Q: What chemical problem does this site on the crustacean Protein MIX23 pose?

A: Its helices mix leucine, isoleucine and methionine with acidic and basic residues, so a binder must cover greasy surface while accommodating nearby charges. All structures and binding outcomes here come from computation, and none from measurement.

Q: The target sequence is: MSTEDKPQISCDDIGLLLKEMRAIDDKIIYQLNLATPTASFRKEEDPTENCKELFSHLEKTYKDRSTLITNCLDEFRSNVRGLAEKFSTNKDDYILHRKLRSEQSKVRELQSELTIEEIIRQRSLKAFEEKCKLFFKPSVK

The starting 65-residue minibinder is: SSVEEIFIIILKIFEKNSGFPKAVKAFKKILKKRGVSKREYKILYILFKFSYRDYKFFKKFFKKN

Computed backbone of the complex, before any changes:
Amino acid sequence: MSTEDKPQISCDDIGLLLKEMRAIDDKIIYQLNLATPTASFRKEEDPTENCKELFSHLEKTYKDRSTLITNCLDEFRSNVRGLAEKFSTNKDDYILHRKLRSEQSKVRELQSELTIEEIIRQRSLKAFEEKCKLFFKPSVK
Amino acid sequence: SSVEEIFIIILKIFEKNSGFPKAVKAFKKILKKRGVSKREYKILYILFKFSYRDYKFFKKFFKKN
Repeated sequence: MSTEDKPQISCDDIGLLLKEMRAIDDKIIYQLNLATPTASFRKEEDPTENCKELFSHLEKTYKDRSTLITNCLDEFRSNVRGLAEKFSTNKDDYILHRKLRSEQSKVRELQSELTIEEIIRQRSLKAFEEKCKLFFKPSVK
Repeated sequence: SSVEEIFIIILKIFEKNSGFPKAVKAFKKILKKRGVSKREYKILYILFKFSYRDYKFFKKFFKKN
């Protein structure tokens, strides 16, 4: 098995992962803004094609991040269903009730993380548009 | 502050290594030297992978020096 070289995180760590990714995003966006007057668009390059490639990269990046989140959201929702089933037949089990509440809270928190990701995506699109507005105007979905 | 340390380490690895396989090898060596836990390694690996894709792609937009 080659999974040792491609580790997967526990979904209990998704919150920490997202926090760190967003902090790194801010540093990358900051570097892009500093480079804008002296950016990599040379006279010989096709700035329209470069902007199309940048847009495609941004779309893929945020799609892949959303996939990480929705995979864990599906796992948490599955856990909630299983715990709710067990609790319905053991309603005086306070440990089971606490576990159910905890898992439900994870679902709510992770759903709010999807909303935050959309805000970050729109901020990144705005920064992209300011750099590329003269060359390429992508279809917004 | 740990985000700044992670970012600096990742940037140094990208600048010194010309491809993802070599970059990953250097990354693992540094993490092994630091003695990070398996949990930390899993998180840092995903951060490294996403950052490498961004760095490789955005390299065109940085001034060369």

How does it sit?

A: Its third helix makes most of the contacts, helped by the first. This design is the initial template, the one that variants are built from and compared with until a better one replaces it.

Q: Take the binder's leucine 11 to phenylalanine, lysine 63 to glycine and lysine 64 to asparagine. None of the original residues holds a steady target contact. What happens?

A: Predicted affinity increases, and this variant becomes the template. Phe11 rests against the target's Gln31, while Gly63 and Asn64, in the terminal loop, graze its Thr36. The larger ring may extend the interface, but the three substitutions share the credit.

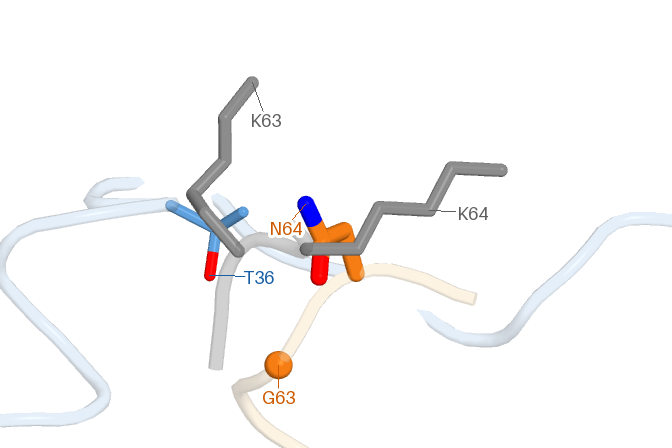
Lysine 63 to glycine and lysine 64 to asparagine near target Thr36, with the old binder overlaid on the new pose, old side chains gray, new ones orange and target residues blue. Dashes in these pictures mark polar contacts in a single prediction; a bond that most other predictions lack is treated as absent in the text.

Q: Phe14, in the first helix, only brushes the target's Ile28. What about phenylalanine 14 to isoleucine?

A: Predicted affinity is essentially unchanged, so the template stays. Ile14 has no lasting contact, suggesting that this position contributes little directly.

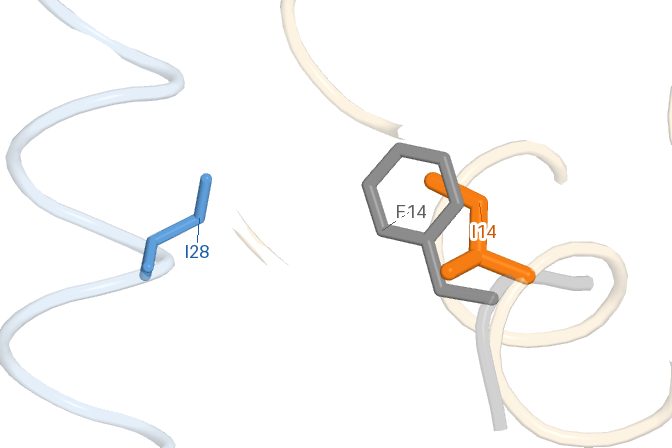
Phenylalanine 14 to isoleucine, with target Ile28.

Q: Lys28, in the binder's second helix, forms a salt bridge with the target's Asp5. And lysine 28 to tyrosine?

A: Predicted binding is weaker. Tyr28 finds no steady partner, probably because a neutral ring cannot replace the charge pairing with Asp5.

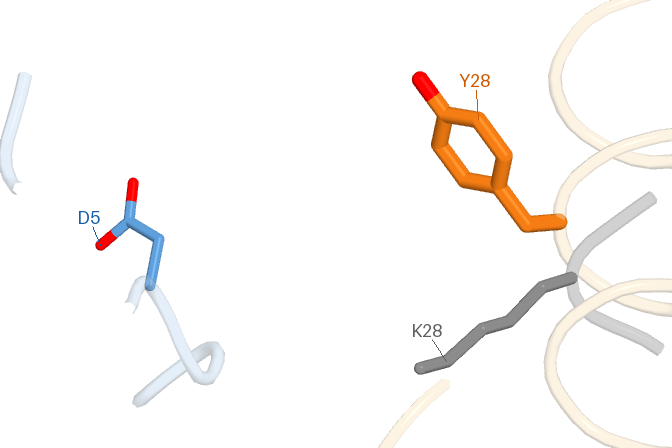
Lysine 28 to tyrosine, with target Asp5.

Q: In the third helix, Tyr55 lies against the target's Ile28. What does tyrosine 55 to glutamate do?

A: Predicted affinity falls sharply, and the variant has no reliable placement on the target. A carboxylate is costly to strip of water and likely makes a poor cover for isoleucine.

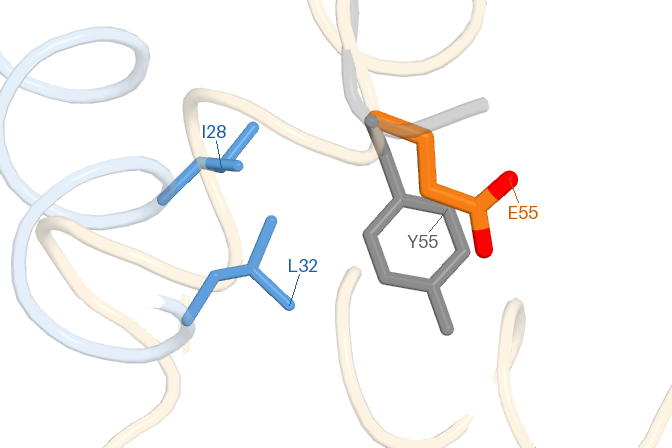
Tyrosine 55 to glutamate, overlaid on the template's pose, with target Ile28 and Leu32.

Q: Consider isoleucine 6 to leucine, serine 51 to leucine and asparagine 65 to glutamine. Ile6 skims the target's Ile24, Ser51 skims its Ile24 and Ile28, and Asn65 meets its Arg42.

A: Together they are predicted to diminish binding greatly, leaving the pose uncertain. Leucine might crowd the space that the small serine occupies, but no single substitution can be blamed.

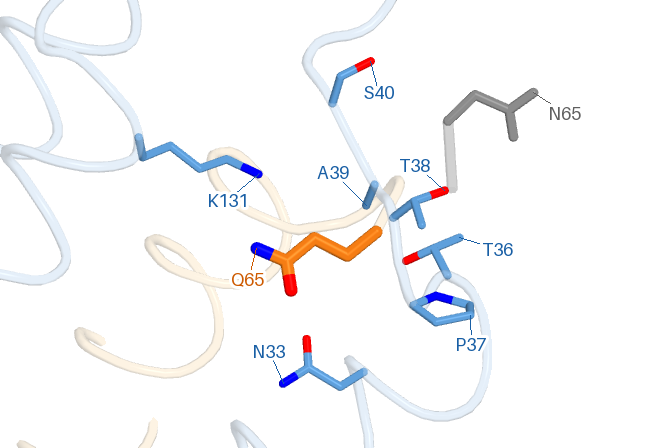
Asparagine 65 to glutamine, overlaid on the template's pose, with target residues including Asn33, Thr36 and Lys131.

Q: Phe50, midway along the third helix, nestles among the target's Met21, Asp64, Arg65 and Leu68. How does phenylalanine 50 to lysine fare?

A: Predicted affinity decreases. Lys50 keeps Met21 and gains a salt bridge with the target's Asp25, but loses Asp64 and Leu68 and brings its positive charge near Arg65. The new bridge apparently cannot repay that repulsion and the lost packing.

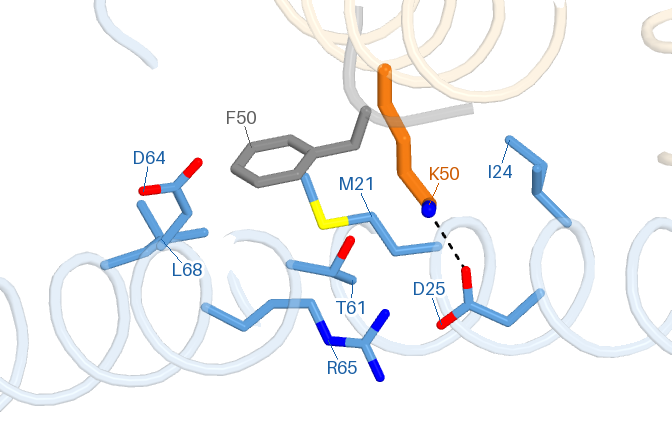
Phenylalanine 50 to lysine, with target residues including Met21, Asp25, Asp64, Arg65 and Leu68.

Q: What about phenylalanine 50 to valine at that same spot, plus tyrosine 41 to isoleucine, where the ring touches the target's Pro7?

A: Predicted binding is far weaker, with no trustworthy pose. Valine may be too short to fill the ring's place, and both new residues branch close to the backbone, which can disfavor a helix. Their effects cannot be separated.

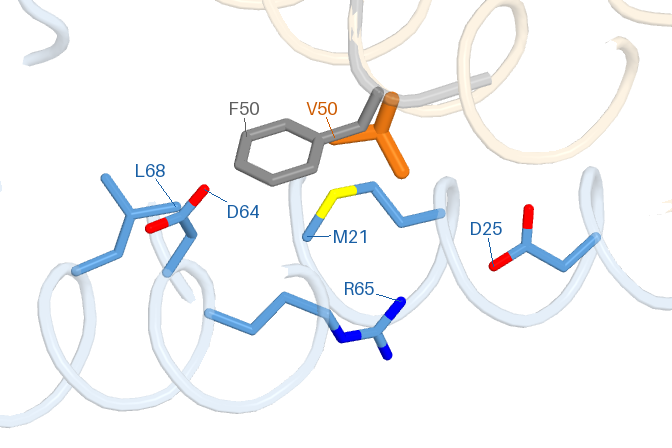
Phenylalanine 50 to valine, overlaid on the template's pose, with target Met21, Asp25, Asp64, Arg65 and Leu68.

Q: Take leucine 47 to tyrosine, arginine 53 to asparagine and phenylalanine 62 to asparagine. Leu47 sits against the target's Glu20, Met21 and Ile24. Arg53 pairs with its Asp64, touches its His57 and lies near its like-charged Lys60. Phe62 lightly contacts the stretch from its Leu32 to Ala39.

A: There is a large fall in predicted affinity, and the binding geometry is unresolved. Crowding at position 47 or the loss of arginine's salt bridge could each contribute, though neither is isolated.

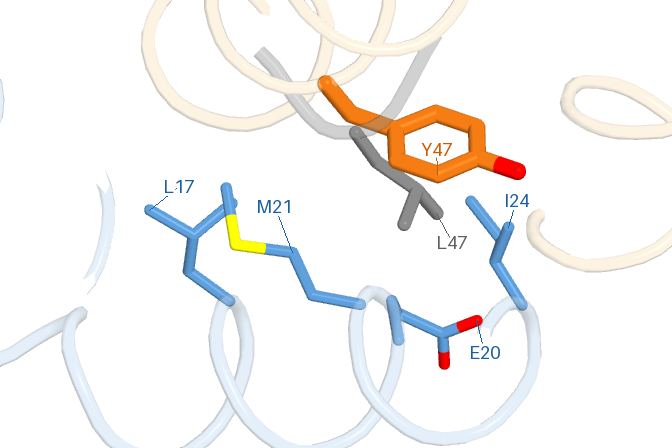
Leucine 47 to tyrosine, with target Leu17, Glu20, Met21 and Ile24.

Q: Glu15, in the first helix, has no steady target partner. What comes of glutamate 15 to lysine?

A: It is predicted to boost binding and is carried forward into the template. Lys15 has no steady partner either, so the contacts do not explain the gain.

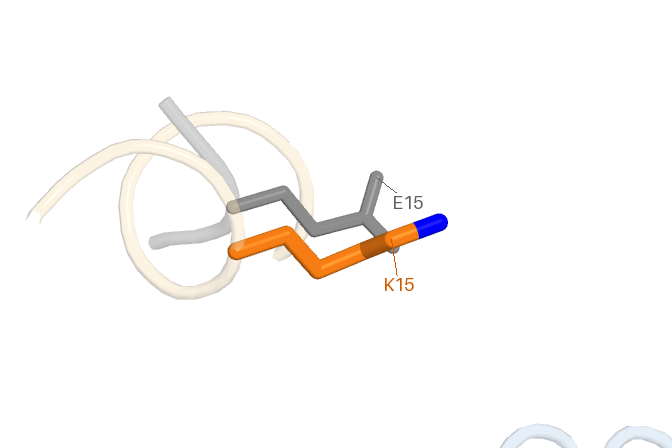
Glutamate 15 to lysine, with no target residue near enough to draw.

Q: Asp54 lies against the target's like-charged Asp25, and Phe58 against its Ile29. What about aspartate 54 to asparagine with phenylalanine 58 to tyrosine?

A: Predicted binding holds about level, and neither is kept. Asn54 hydrogen-bonds to Asp25, while Tyr58 covers the target's Ile28 and Ile29. Trading repulsion for a hydrogen bond looks attractive, but this pair brings no net benefit.

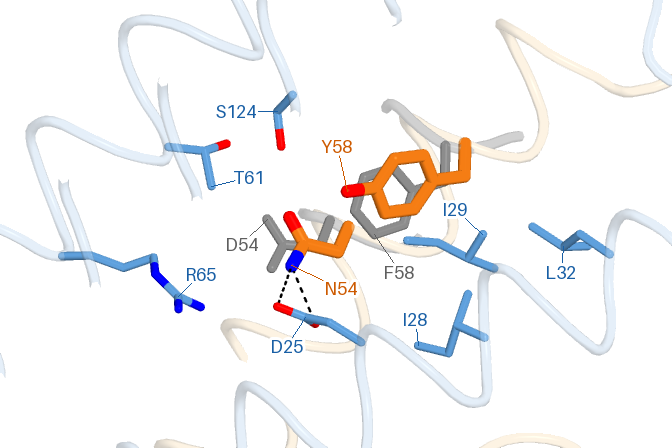
Aspartate 54 to asparagine and phenylalanine 58 to tyrosine, with target residues including Asp25, Ile28 and Ile29.

Q: Lys59 grazes the target's Leu32, and the binder's Lys60 forms a salt bridge with the target's Glu53. And lysine 59 to glutamate with lysine 60 to glutamate?

A: Predicted affinity drops steeply, and no dependable pose emerges. Reversing the charge at position 60 would turn attraction to Glu53 into repulsion, although position 59 may also matter.

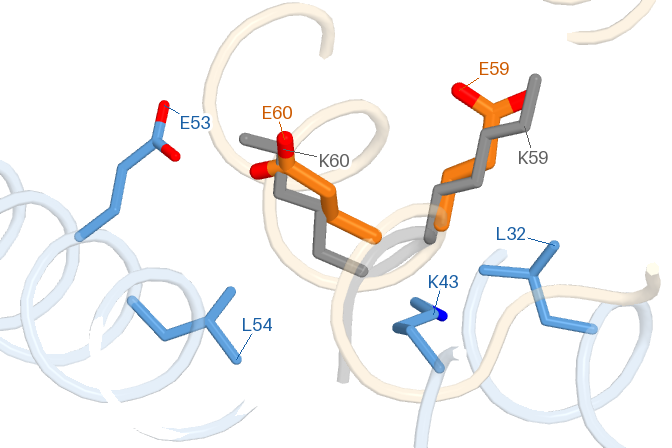
Lysine 59 to glutamate and lysine 60 to glutamate, overlaid on the template's pose, with target Leu32, Lys43, Glu53 and Leu54.

Q: What does phenylalanine 58 to tyrosine do alone, starting from that contact with the target's Ile29?

A: It is predicted to diminish binding. The ring leaves Ile29 for the target's Leu34 and His57, and the binder's Asp54 no longer presses against Asp25. The added hydroxyl may favor a less useful seating, with an effect that depends on its neighbors.

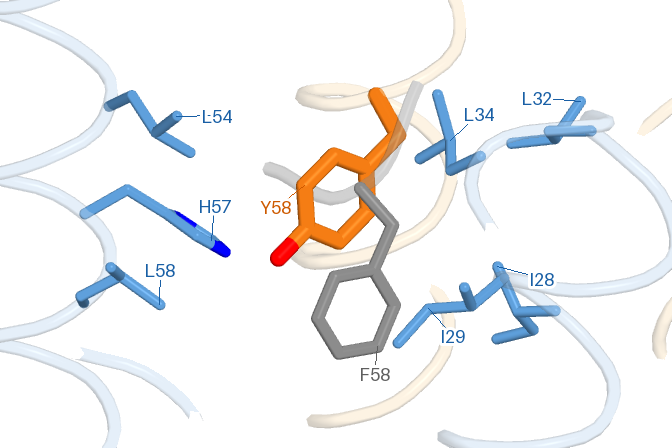
Phenylalanine 58 to tyrosine, with target residues including Ile29, Leu34 and His57.

Q: Consider isoleucine 10 to methionine with phenylalanine 50 to tyrosine. Ile10 touches the target's Ile24, and Phe50 its Met21, Asp64, Arg65 and Leu68.

A: Predicted affinity rises, and both join the template. Tyr50 keeps all four partners, Met10 has no steady contact, and the binder's Leu47 now also reaches the target's Leu17. A ring with a polar tip plausibly suits this partly charged pocket, but the gain belongs to the pair.

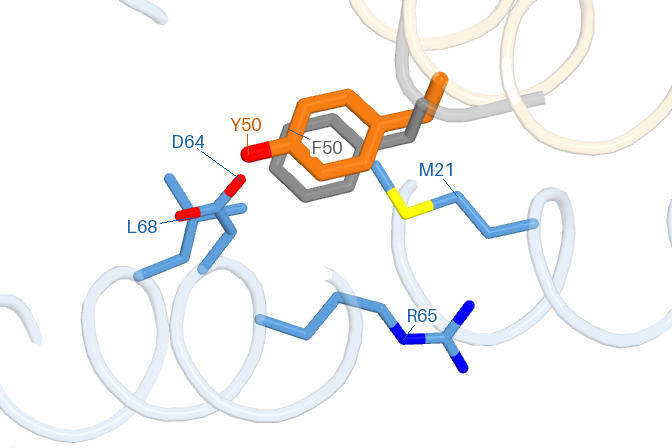
Phenylalanine 50 to tyrosine, with target Met21, Asp64, Arg65 and Leu68.

Q: Phe58 now contacts the target's Asp25, Ile28 and Ile29, and Phe61 its Phe41, Asn50, Leu54 and Lys131. What about phenylalanine 58 to tyrosine with phenylalanine 61 to isoleucine?

A: Predicted binding is weaker. Tyr58 shifts to the target's Leu34. Ile61 retains only Phe41, though its backbone gains a hydrogen bond to that of the target's Arg42. Lost packing at both positions may be responsible.

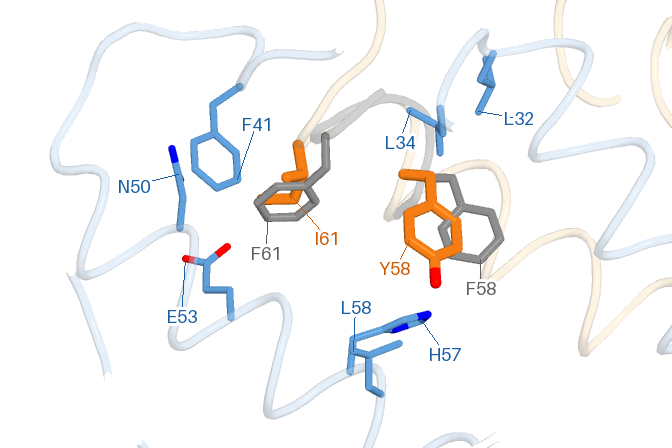
Phenylalanine 58 to tyrosine and phenylalanine 61 to isoleucine, with the old binder overlaid on the new pose and target residues including Leu34, Phe41 and Asn50.

Q: And phenylalanine 58 to tyrosine, from those same contacts, with serine 51 to alanine, where serine skims the target's Ile24 and Ile28?

A: Predicted affinity decreases greatly. Ala51 settles against Ile24, and Tyr58 touches the target's Ile28, Leu34, Leu54 and His57. Meanwhile the binder's Phe7 loses the target's Ile28 and Gln31. The new contacts may reflect a less favorable seating, but they do not account for so large a loss.

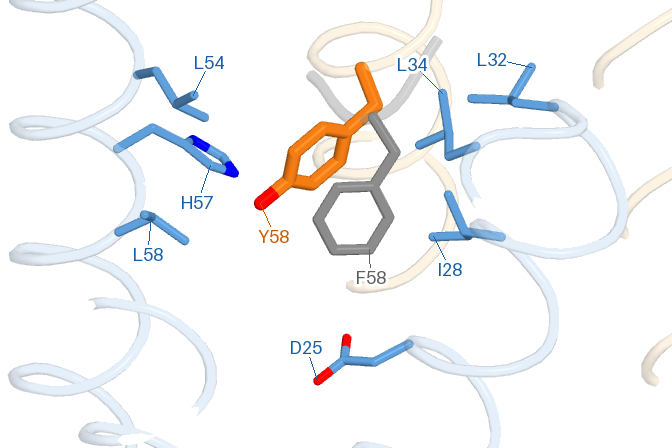
Phenylalanine 58 to tyrosine, with target residues including Ile28, Leu34, Leu54 and His57.

Q: Asp54 still lies against the target's Asp25 and now hydrogen-bonds to its His57. What does aspartate 54 to asparagine do alone?

A: Predicted binding is much weaker. Asn54 keeps the bond to His57, but the binder's Tyr50 takes up contact with Asp25, its Phe58 loses Asp25 and Ile29, and its Phe7 loses the target's Ile24. That rearrangement may outweigh any relief from repulsion. The same substitution was tolerated alongside Tyr58 on an earlier template, so context seems to matter.

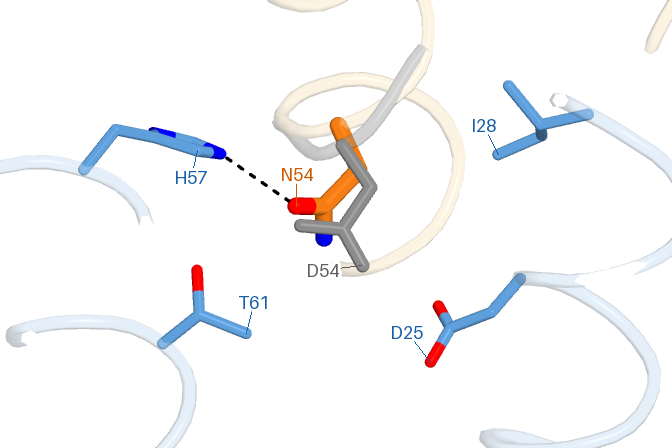
Aspartate 54 to asparagine, with target Asp25, Ile28, His57 and Thr61.

Q: Which design is best overall?

A: The template carrying Met10, Phe11, Lys15, Tyr50, Gly63 and Asn64. Its predicted binding is far stronger than the starting design's, and its interface is modelled with confidence.

Its sequence is: SSVEEIFIIMFKIFKKNSGFPKAVKAFKKILKKRGVSKREYKILYILFKYSYRDYKFFKKFFGNN

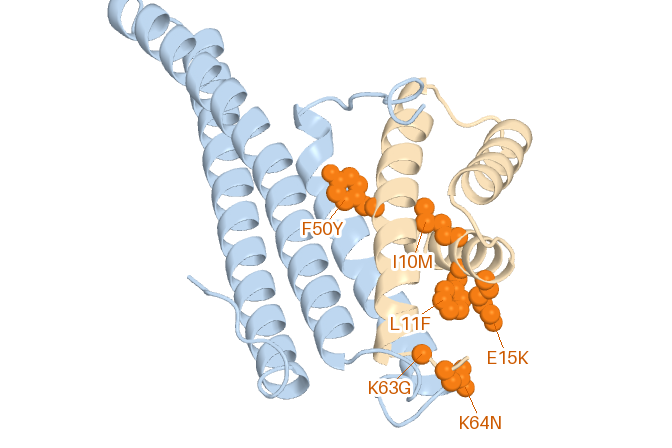
The final complex, with the target pale blue, the binder pale orange and side chains that differ from the start as orange spheres.

Q: What does this target want from a binder?

A: The predictions favor a third helix rich in nonpolar and aromatic side chains. Ile46 and Leu47 cover the target's Leu17 region, and an aromatic ring at position 50 fills the space by its Met21 and Leu68. Tyr55 and Phe58 cover its Ile28 and Ile29 patch, Phe57 meets its Leu54 and His57, and Phe61 reaches its Phe41. From the first helix, Phe7 and Phe11 share its Gln31.

Around these, the favored design pairs binder Glu4, Lys28, Arg39, Arg53 and Lys60 with target Lys27, Asp5, Asp13, Asp64 and Glu53, respectively. It also keeps Asp54, despite the neighboring negative charge.

The predictions argue against lysine at 50, glutamate at 55, tyrosine at 58 and giving up the lysine at 28. More tentatively, because other substitutions accompany them, they disfavor bulkier residues at 47 and 51, smaller ones at 50 and 61, and negative charges at 59 and 60.